Q: What chemical problem does this site on ketohydroxyglutarate aldolase from Chitinophagaceae pose?

A: It is built largely from loops that mix greasy side chains, charged groups and exposed backbone. A binder has to cover the nonpolar surface while giving partners to the polar groups it shields from water. Every structure and outcome here is computed, not measured.

Q: The target sequence is: MHKKEQVLQALLNQKLLPLYYHESASTSLAVLRALYKGGVRLVEYTNRGANALSNFSELRKAVDVDMPDMLLGIGTIKNKNQAKQYIDAGADFIVCPSTNTEVAQVTQDAGLLWIPGCMTPTEIAMAENAGAELVKIFPGNLLGPSYISAVKDLFPGLKFMPTGGVEVEESNLKSWFNAGVVAVGMGSKLITKDMMEQRDETSIANASIKALALAQEAAK

The starting 63-residue minibinder, our first baseline, is: VDYTEAELAALSFDELSAVVQSGQPLSPSRQRALQARMDAYRQRIIDSGPDDDEAIERLRRER

In silico complex, binder last:
């Protein structure tokens, strides 16, 4: 199976894309292992600090040794040079906060899934025209599930995933999936700052189990 | 509520979210003001460090 197709299928099956960053490599690794223990197999690390690339390289090594079925992507990619750096570091997919066609080209030339961020029909159209199969609606809680309902029929075949303010909570998740999203992105509502600072692997694993179950139920 | 362009440019996060989610039609100039405010909030979230949800909560507490 092509890497792009493998990642997309994994997202459709998991219905949840956890995302996080921590400046400490050892904390970043502890979080990743806890997510894995909780059943997570697709994760977005994020380019949100000076240590992000070096930490990502350490996560890549650990995944290849101890968690070989984990698909590890990178978010907050703003330009083609950043995309190239993480592709070279072994990113399985690329996530962006906006639509950038140079990132689209570099990512898709590497055979990887590109997930652009969009707020408007113009950005969604640009992303679709640049080859996106899935777009991130970001920030999610600014736009709301009704936005997805309003725009999805304008872009038949395109898949939607909100990020920003999605909660580990039944009614919130149901509102998104009823609007027609295929998955949700979750940051600190799933993996709290305190959990990361304390390396509370049990709480992260348990939150992951709960969030995965709730996402599966909301999608029915 | 019938916001002026200046008022749209100054909306809090919760006010902006309410206007956006209402789907209320706006004149072209007011739509552009709304769009510029949305873009500004997205950029602030991106620029606010590693945690989008924390950034959103901080923005919601403004005003």
């Amino acid at each position: 199976m092509h890497k792009k197709e493998q990642v997309l299928q994994a997202l459709l099956n998991q219905k949840l894309l956890p995302l996080y960053y921590h400046e400490s490599a050892s904390t970043s690794l502890a979080v990743l292992r806890a997510l894995y223990k909780g059943g997570v197999r697709l994760v977005e690390y994020t380019n949100r600090g000076a240590n992000a690339l070096s930490n990502f390289s350490e996560l890549r090594k650990a995944v290849d040794v101890d968690m070989p079925d984990m698909l590890l992507g990178i978010g907050t990619i703003k330009n083609k040079n950043q995309a190239k750096q993480y592709i070279d570091a072994g990113a399985d997919f690329i996530v962006c906060p906006s639509t950038n066609t140079e990132v689209a080209q570099v990512t898709q030339d590497a055979g990887l899934l590109w997930i652009p961020g969009c707020m408007t029909p113009t950005e969604i159209a640009m992303a679709e025209n640049a080859g996106a199969e899935l777009v991130k609606i970001f920030p999610g809680n600014l736009l709301g599930p009704s936005y997805i309902s309003a725009v999805k029929d304008l872009f038949p075949g395109l898949k939607f995933m909100p990020t920003g303010g999605v909660e580990v909570e039944e009614s919130n998740l149901k509102s998104w999936f009823n609007a027609g999203v295929v998955a949700v992105g979750m940051g600190s509502k799933l993996i709290t700052k305190d959990m990361m600072e304390q390396r509370d692997e049990t709480s992260i694993a348990n939150a992951s189990i709960k969030a995965l179950a709730l996402a599966q139920e909301a999608a029915k | 509520v019938d916001y002026t362009e200046a008022e749209l440019a100054a909306l809090s996060f919760d006010e902006l979210s309410a206007v956006v989610q209402s789907g209320q039609p706006l004149s072209p100039s007011r739509q552009r003001a709304l769009q510029a405010r949305m873009d500004a909030y997205r950029q602030r979230i991106i620029d606010s460090g590693p945690d989008d949800d924390e950034a959103i909560e901080r923005l919601r507490r403004e005003r």

Each round makes replacements in the baseline, the best binder so far. What does M38E do to binding?

A: It weakens predicted binding. The binder's M38 lies against target M119 and L142, and with glutamate no reliable pose emerges. A charge probably suits this greasy patch poorly.

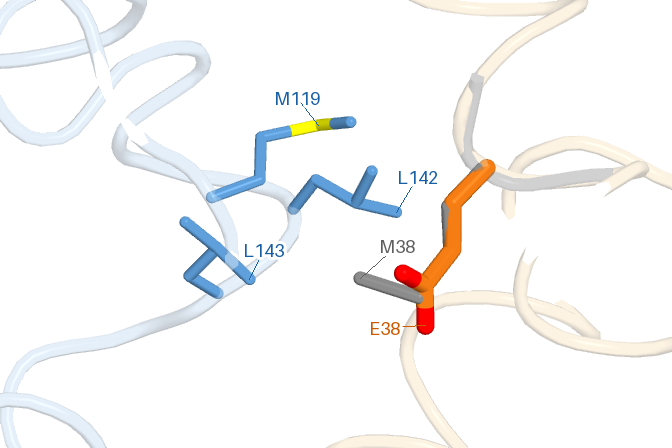
M38E laid onto the earlier pose, with the old side chain gray, the new one orange, and target M119, L142 and L143 blue. The close-ups each come from a single predicted structure, whose polar contacts are dashed; the text counts only contacts that most of the models share.

Q: Is binding impaired by R42W?

A: Yes, it is predicted to be impaired. The binder's R42 rests on target M119 and F138 and forms a salt bridge with E123. Tryptophan cannot supply that charge pairing, a plausible cause, though the variant's placement is uncertain.

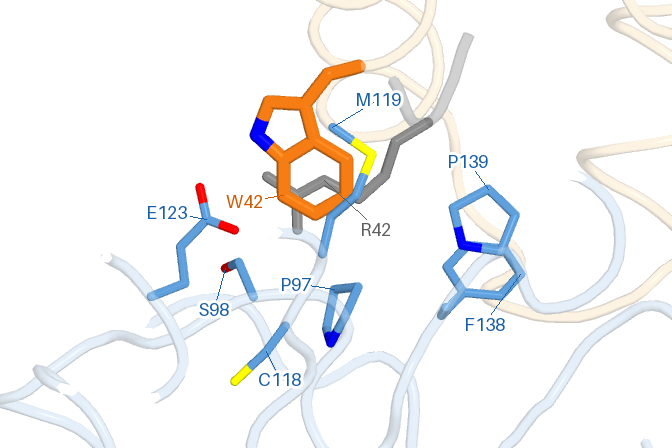
R42W with target M119, E123 and F138.

Q: Does F13Y+V20I improve complementarity at the interface?

A: Yes, predicted binding improves greatly, and this becomes the baseline. Y13 keeps phenylalanine's contacts with target N141 and L142 and adds a hydrogen bond to N141. The longer I20 reaches target L142 as well as L143. Elsewhere, binder R42 gains a hydrogen bond to the target's P97 backbone, while binder Q21 loses its bond to the N141 backbone and M38 leaves L142. Both replacements plausibly help, but their shares cannot be separated.

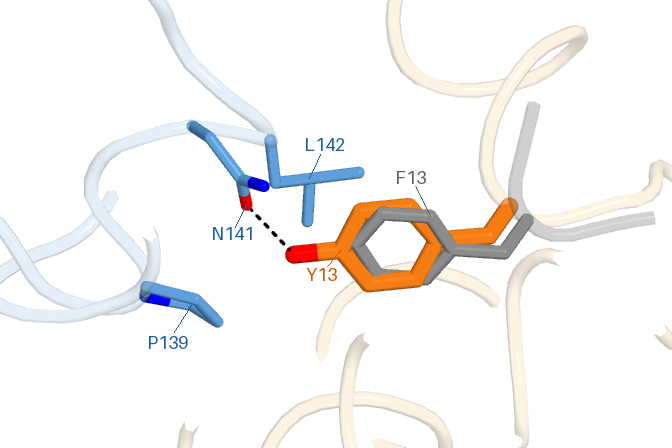
F13Y with target P139, N141 and L142.

Q: If we introduce S17V+P50Y, should we expect the binder to improve?

A: No, expect a steep decline. Binder S17 hydrogen-bonds to the backbone of target N141 and L142, and binder P50 touches target Y21. Valine lacks serine's hydroxyl and tyrosine may reshape the loop, but without a dependable pose either could be responsible.

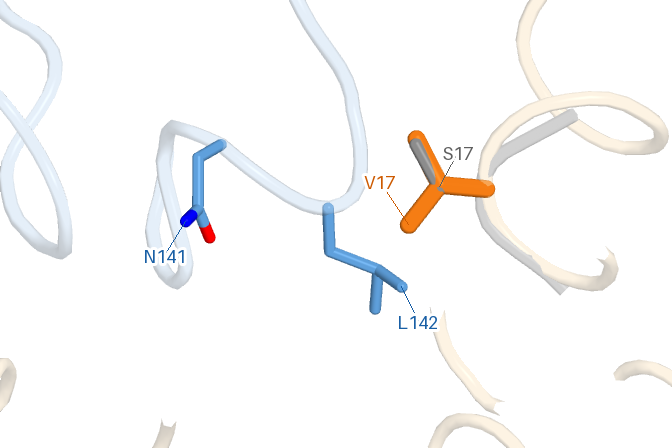
S17V laid onto the earlier pose, beside target N141 and L142.

Q: I'm tempted to drop D53L. Would that mean missing a better binder?

A: No, drop it; predicted binding falls sharply. Binder D53 hydrogen-bonds to the backbone of target G165, S188 and K189. Backbone amides make a good nest for a carboxylate, and leucine cannot accept their hydrogen bonds, which may explain why the variant has no trustworthy placement.

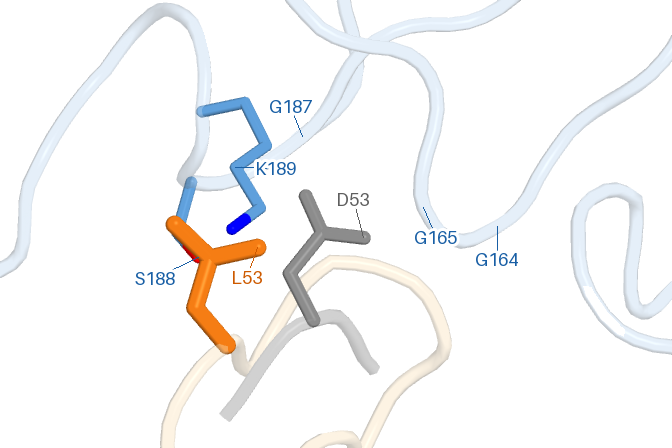
D53L laid onto the earlier pose, among target G165, S188 and K189.

Q: What is your best estimate: does S17A+D47A strengthen, weaken or preserve binding?

A: Weakens, by this estimate. A17 still touches target L142 but gives up serine's hydrogen bonds, while position 47 has no consistent contact either way. Binder I20 shifts from target L142 toward M119, T120 and Y147, and binder D53 loses its bonds to S188 and K189. The missing hydroxyl is a reasonable suspect, though D47A may contribute.

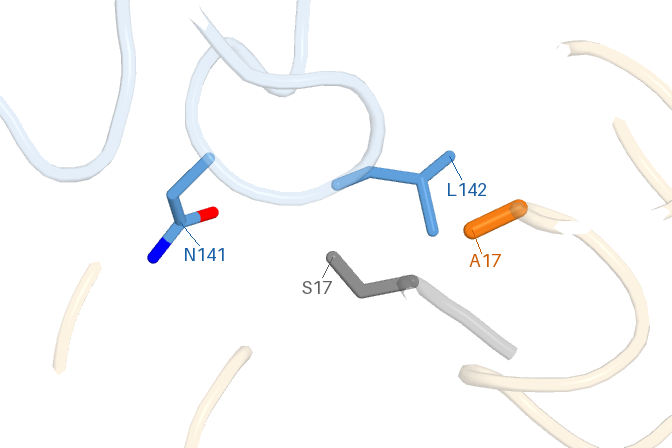
S17A with target N141 and L142.

Q: What does R42W+I45Y do to binding?

A: It greatly weakens predicted binding and leaves the pose unresolved. The charge that pairs with target E123 is removed, and binder I45, which sits against target F138 and P139, becomes bulkier. Two large rings may crowd this surface.

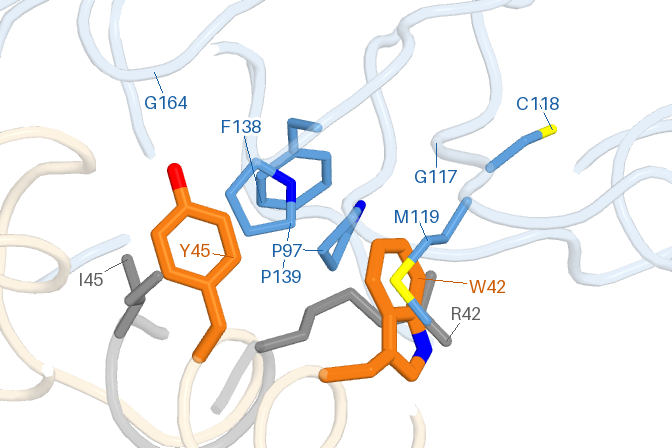
R42W+I45Y with target M119, F138 and P139.

Q: Is binding impaired by M38W+I46W?

A: Yes, severely, in the prediction. In the baseline, M38 meets target M119 and I46 meets target P97. No credible arrangement emerges with both tryptophans, so excess bulk at one or both positions is only an inference.

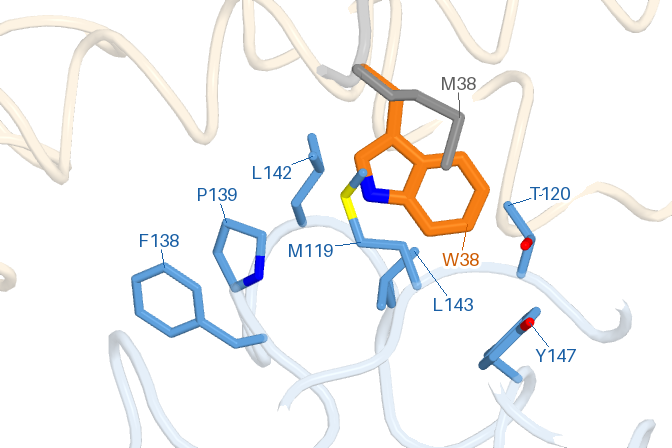
M38W with target M119, T120 and L142.

Q: Does Q21H+D39N improve the fit to the target?

A: No, computed binding worsens greatly. H21 keeps glutamine's contact with target L143 and adds a hydrogen bond to its backbone, while position 39 only grazes target M119 before and after. However, binder S17 loses its bond to target N141 and its packing against L142. The new bond may come at a neighbor's expense, though neither replacement is isolated.

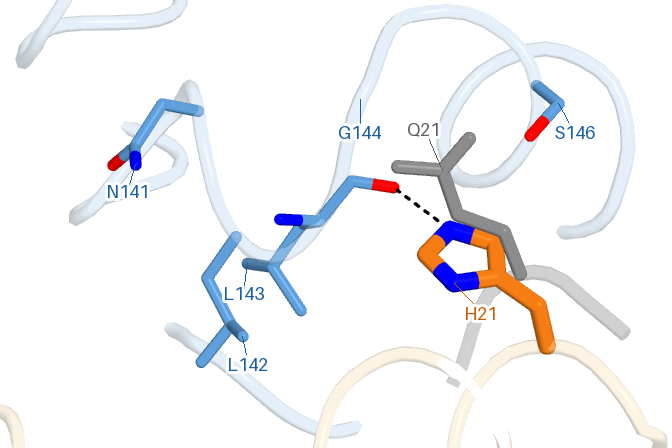
Q21H with target N141, L142 and L143.

Q: Should we expect an improvement from S17V+I45L?

A: No, expect a large decline. Binder position 17 again loses the hydroxyl that bonds to the target backbone, and leucine changes the shape presented to target F138 and P139. The pose is uncertain. S17V recurs in poor variants, but that does not clear I45L.

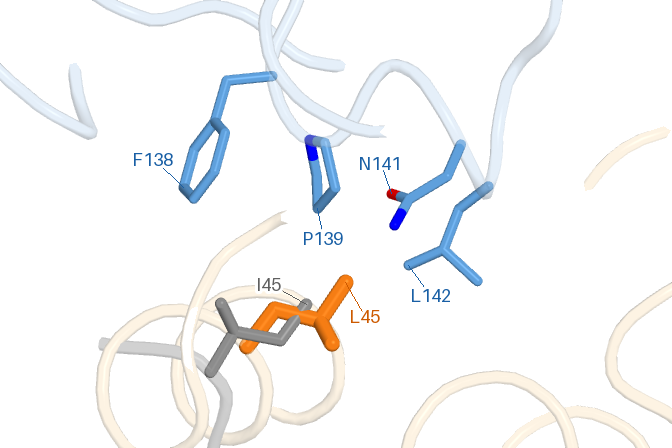
I45L with target F138 and P139.

Q: Would dropping Y13D+D39E mean missing a better binder?

A: No, modelled binding declines. D13 loses tyrosine's hydrogen bond and packing with target N141 and only brushes L142, while E39 makes fuller contact with target M119. Binder Q21, M38 and Y41 gain contacts, but D53 loses its bonds to target S188 and K189. The gains apparently do not cover the losses.

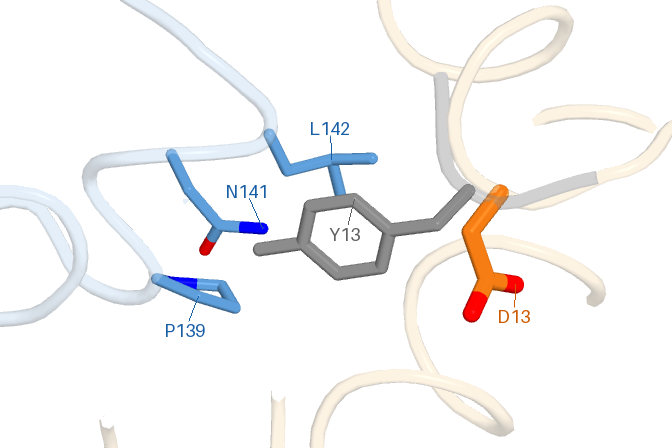
Y13D with target P139, N141 and L142.

Q: Would you estimate that I46W alone strengthens, weakens or preserves binding?

A: Preserves it, by this estimate, so the baseline keeps I46. Tryptophan contacts target P97 as isoleucine does. Binder P50 gains contact with target R48, while hydrogen bonds from binder R42 to P97 and G49 to R48 disappear. This tolerance suggests that M38W, alone or through the combination, is the trouble in M38W+I46W.

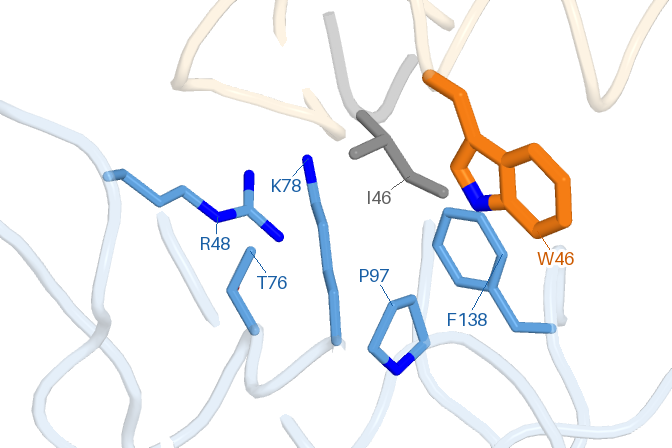
I46W with target R48, K78, P97 and F138.

Q: What does S17V+D53W do to binding?

A: It is predicted to weaken binding drastically, with no settled pose. Binder S17 bonds to the target backbone at N141 and L142, and D53 does so at G165, S188 and K189. Larger, mostly nonpolar side chains probably undo both attachments.

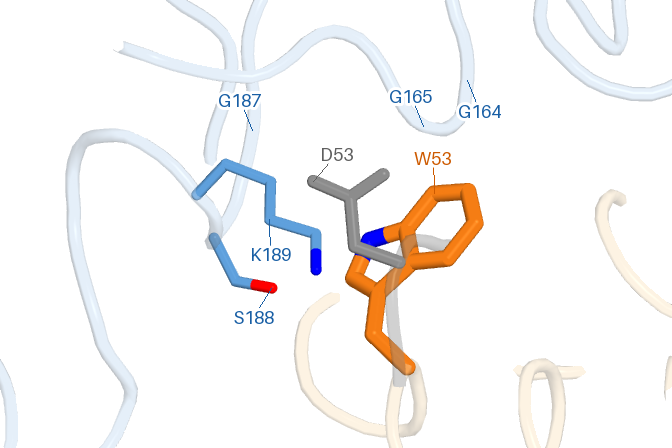
D53W laid onto the earlier pose, among target G165, S188 and K189.

Q: Is binding impaired by Q35E+A40S?

A: Not at all; predicted binding is enhanced, and both join the baseline. E35 touches target T120 just as glutamine does, and position 40 has no lasting target contact as either residue. Binder P50 picks up contact with target R48, but the contacts do not really explain the gain.

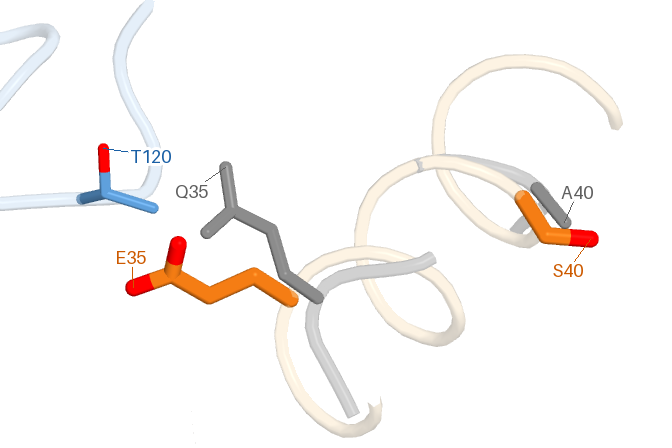
Q35E+A40S with target T120.

Q: Does D52I improve complementarity?

A: No, predicted binding is essentially unchanged, and D52 stays. Isoleucine keeps the contact with target F138 but forfeits the salt bridge to target R48. Binder I46 and P50 also lose touch with F138 and R48, respectively. That salt bridge seems dispensable, or nonpolar packing compensates for it.

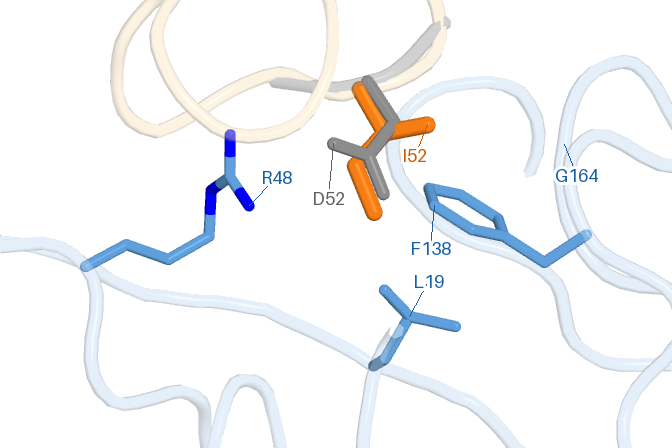
D52I with target L19, R48 and F138.

Q: If we introduce Y13D+A33V, should the binder improve?

A: No, expect a large decline. Tyrosine's contacts with target N141 and L142 vanish, and neither D13 nor position 33 steadily engages the target. Binder Q21 and M38 gain contacts, yet D53 again loses its bonds to target S188 and K189. The repeated pattern suggests a cost from Y13D, although it never appears alone.

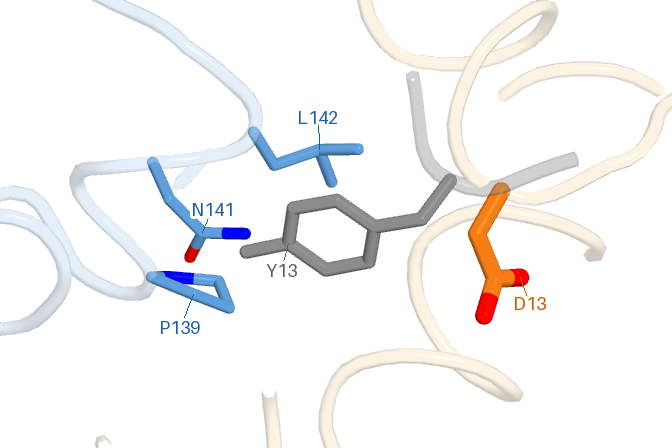
Y13D beside target P139, N141 and L142.

Q: I'm tempted to leave out P50E. Would I miss a better binder?

A: Yes, keep it; it is predicted to bind better and becomes the baseline. Proline's contacts with target Y21 and R48 give way to a hydrogen bond from the E50 backbone to R48, replacing the one from binder G49. Binder D51 settles against target G187 and S188 and bonds to the S188 backbone, though binder R42 loses its bond to P97 and I46 its contact with F138. The benefit may come from a rearranged loop, since the glutamate shows no salt bridge.

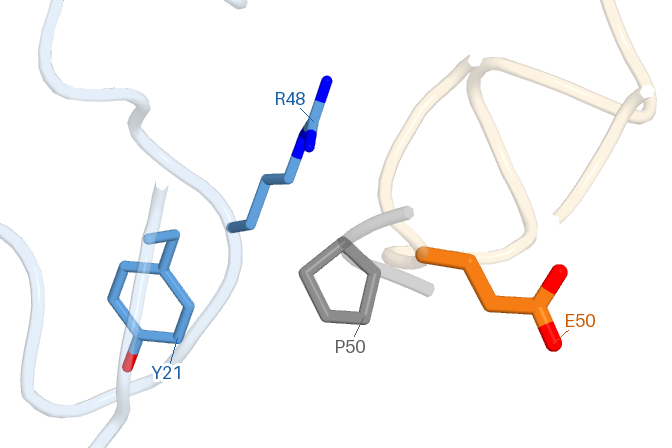
P50E with target Y21 and R48.

Q: By your estimate, does R42N+E50V strengthen, weaken or preserve binding?

A: Weakens it greatly, by this estimate. N42 still meets target M119 and F138 but lacks the salt bridge to E123. V50 loses the backbone hydrogen bond and merely skims target R48. Either polar loss could matter.

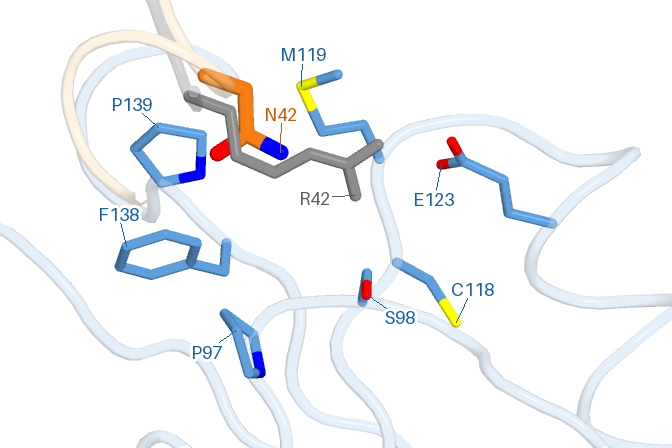
R42N with target M119, E123 and F138.

Q: Which design ranks best overall?

A: The one carrying F13Y+V20I+Q35E+A40S+P50E. It is predicted to bind far better than the start, with a confidently modelled interface.

Its sequence is: VDYTEAELAALSYDELSAVIQSGQPLSPSRQRALEARMDSYRQRIIDSGEDDDEAIERLRRER

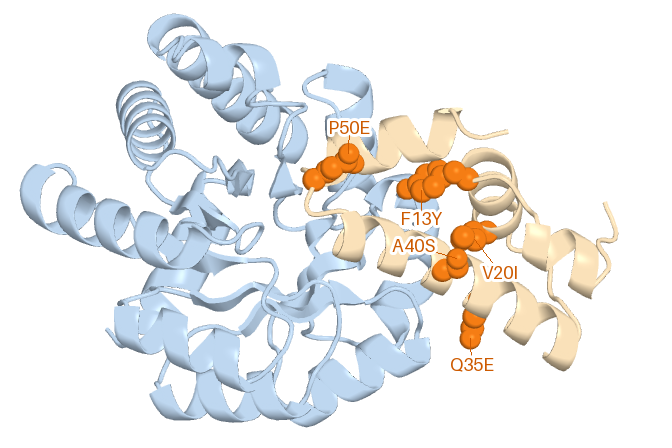
The whole final complex, with the target pale blue, the binder pale orange and side chains that differ from the start as orange spheres.

Q: What does this target want from a binder?

A: Along the binder's second helix, the predictions favor Y13, L16 and I20 covering target N141 to L143, with a small hydroxyl at S17 and glutamine at 21 bonding to the backbone there. On the third helix, they favor moderately sized nonpolar side chains at M38 and I45, against target M119, F138 and P139, and a long, positive R42 reaching target E123. E35 and S40 are favored as a pair, for unclear reasons.

Further along, they favor glutamate over proline at binder position 50, and an acidic stretch facing target R48, S188 and K189, especially D53 with its bonds to the target backbone. Binder positions 46 and 52 are more forgiving, accepting tryptophan and isoleucine respectively.

The predictions argue against a negative charge at binder position 38, tryptophan at 42 and a greasy residue at 53. With less certainty, because the evidence comes from paired replacements, they also disfavor losing the ring at 13 or the hydroxyl at 17, and adding large rings at 38 or 45.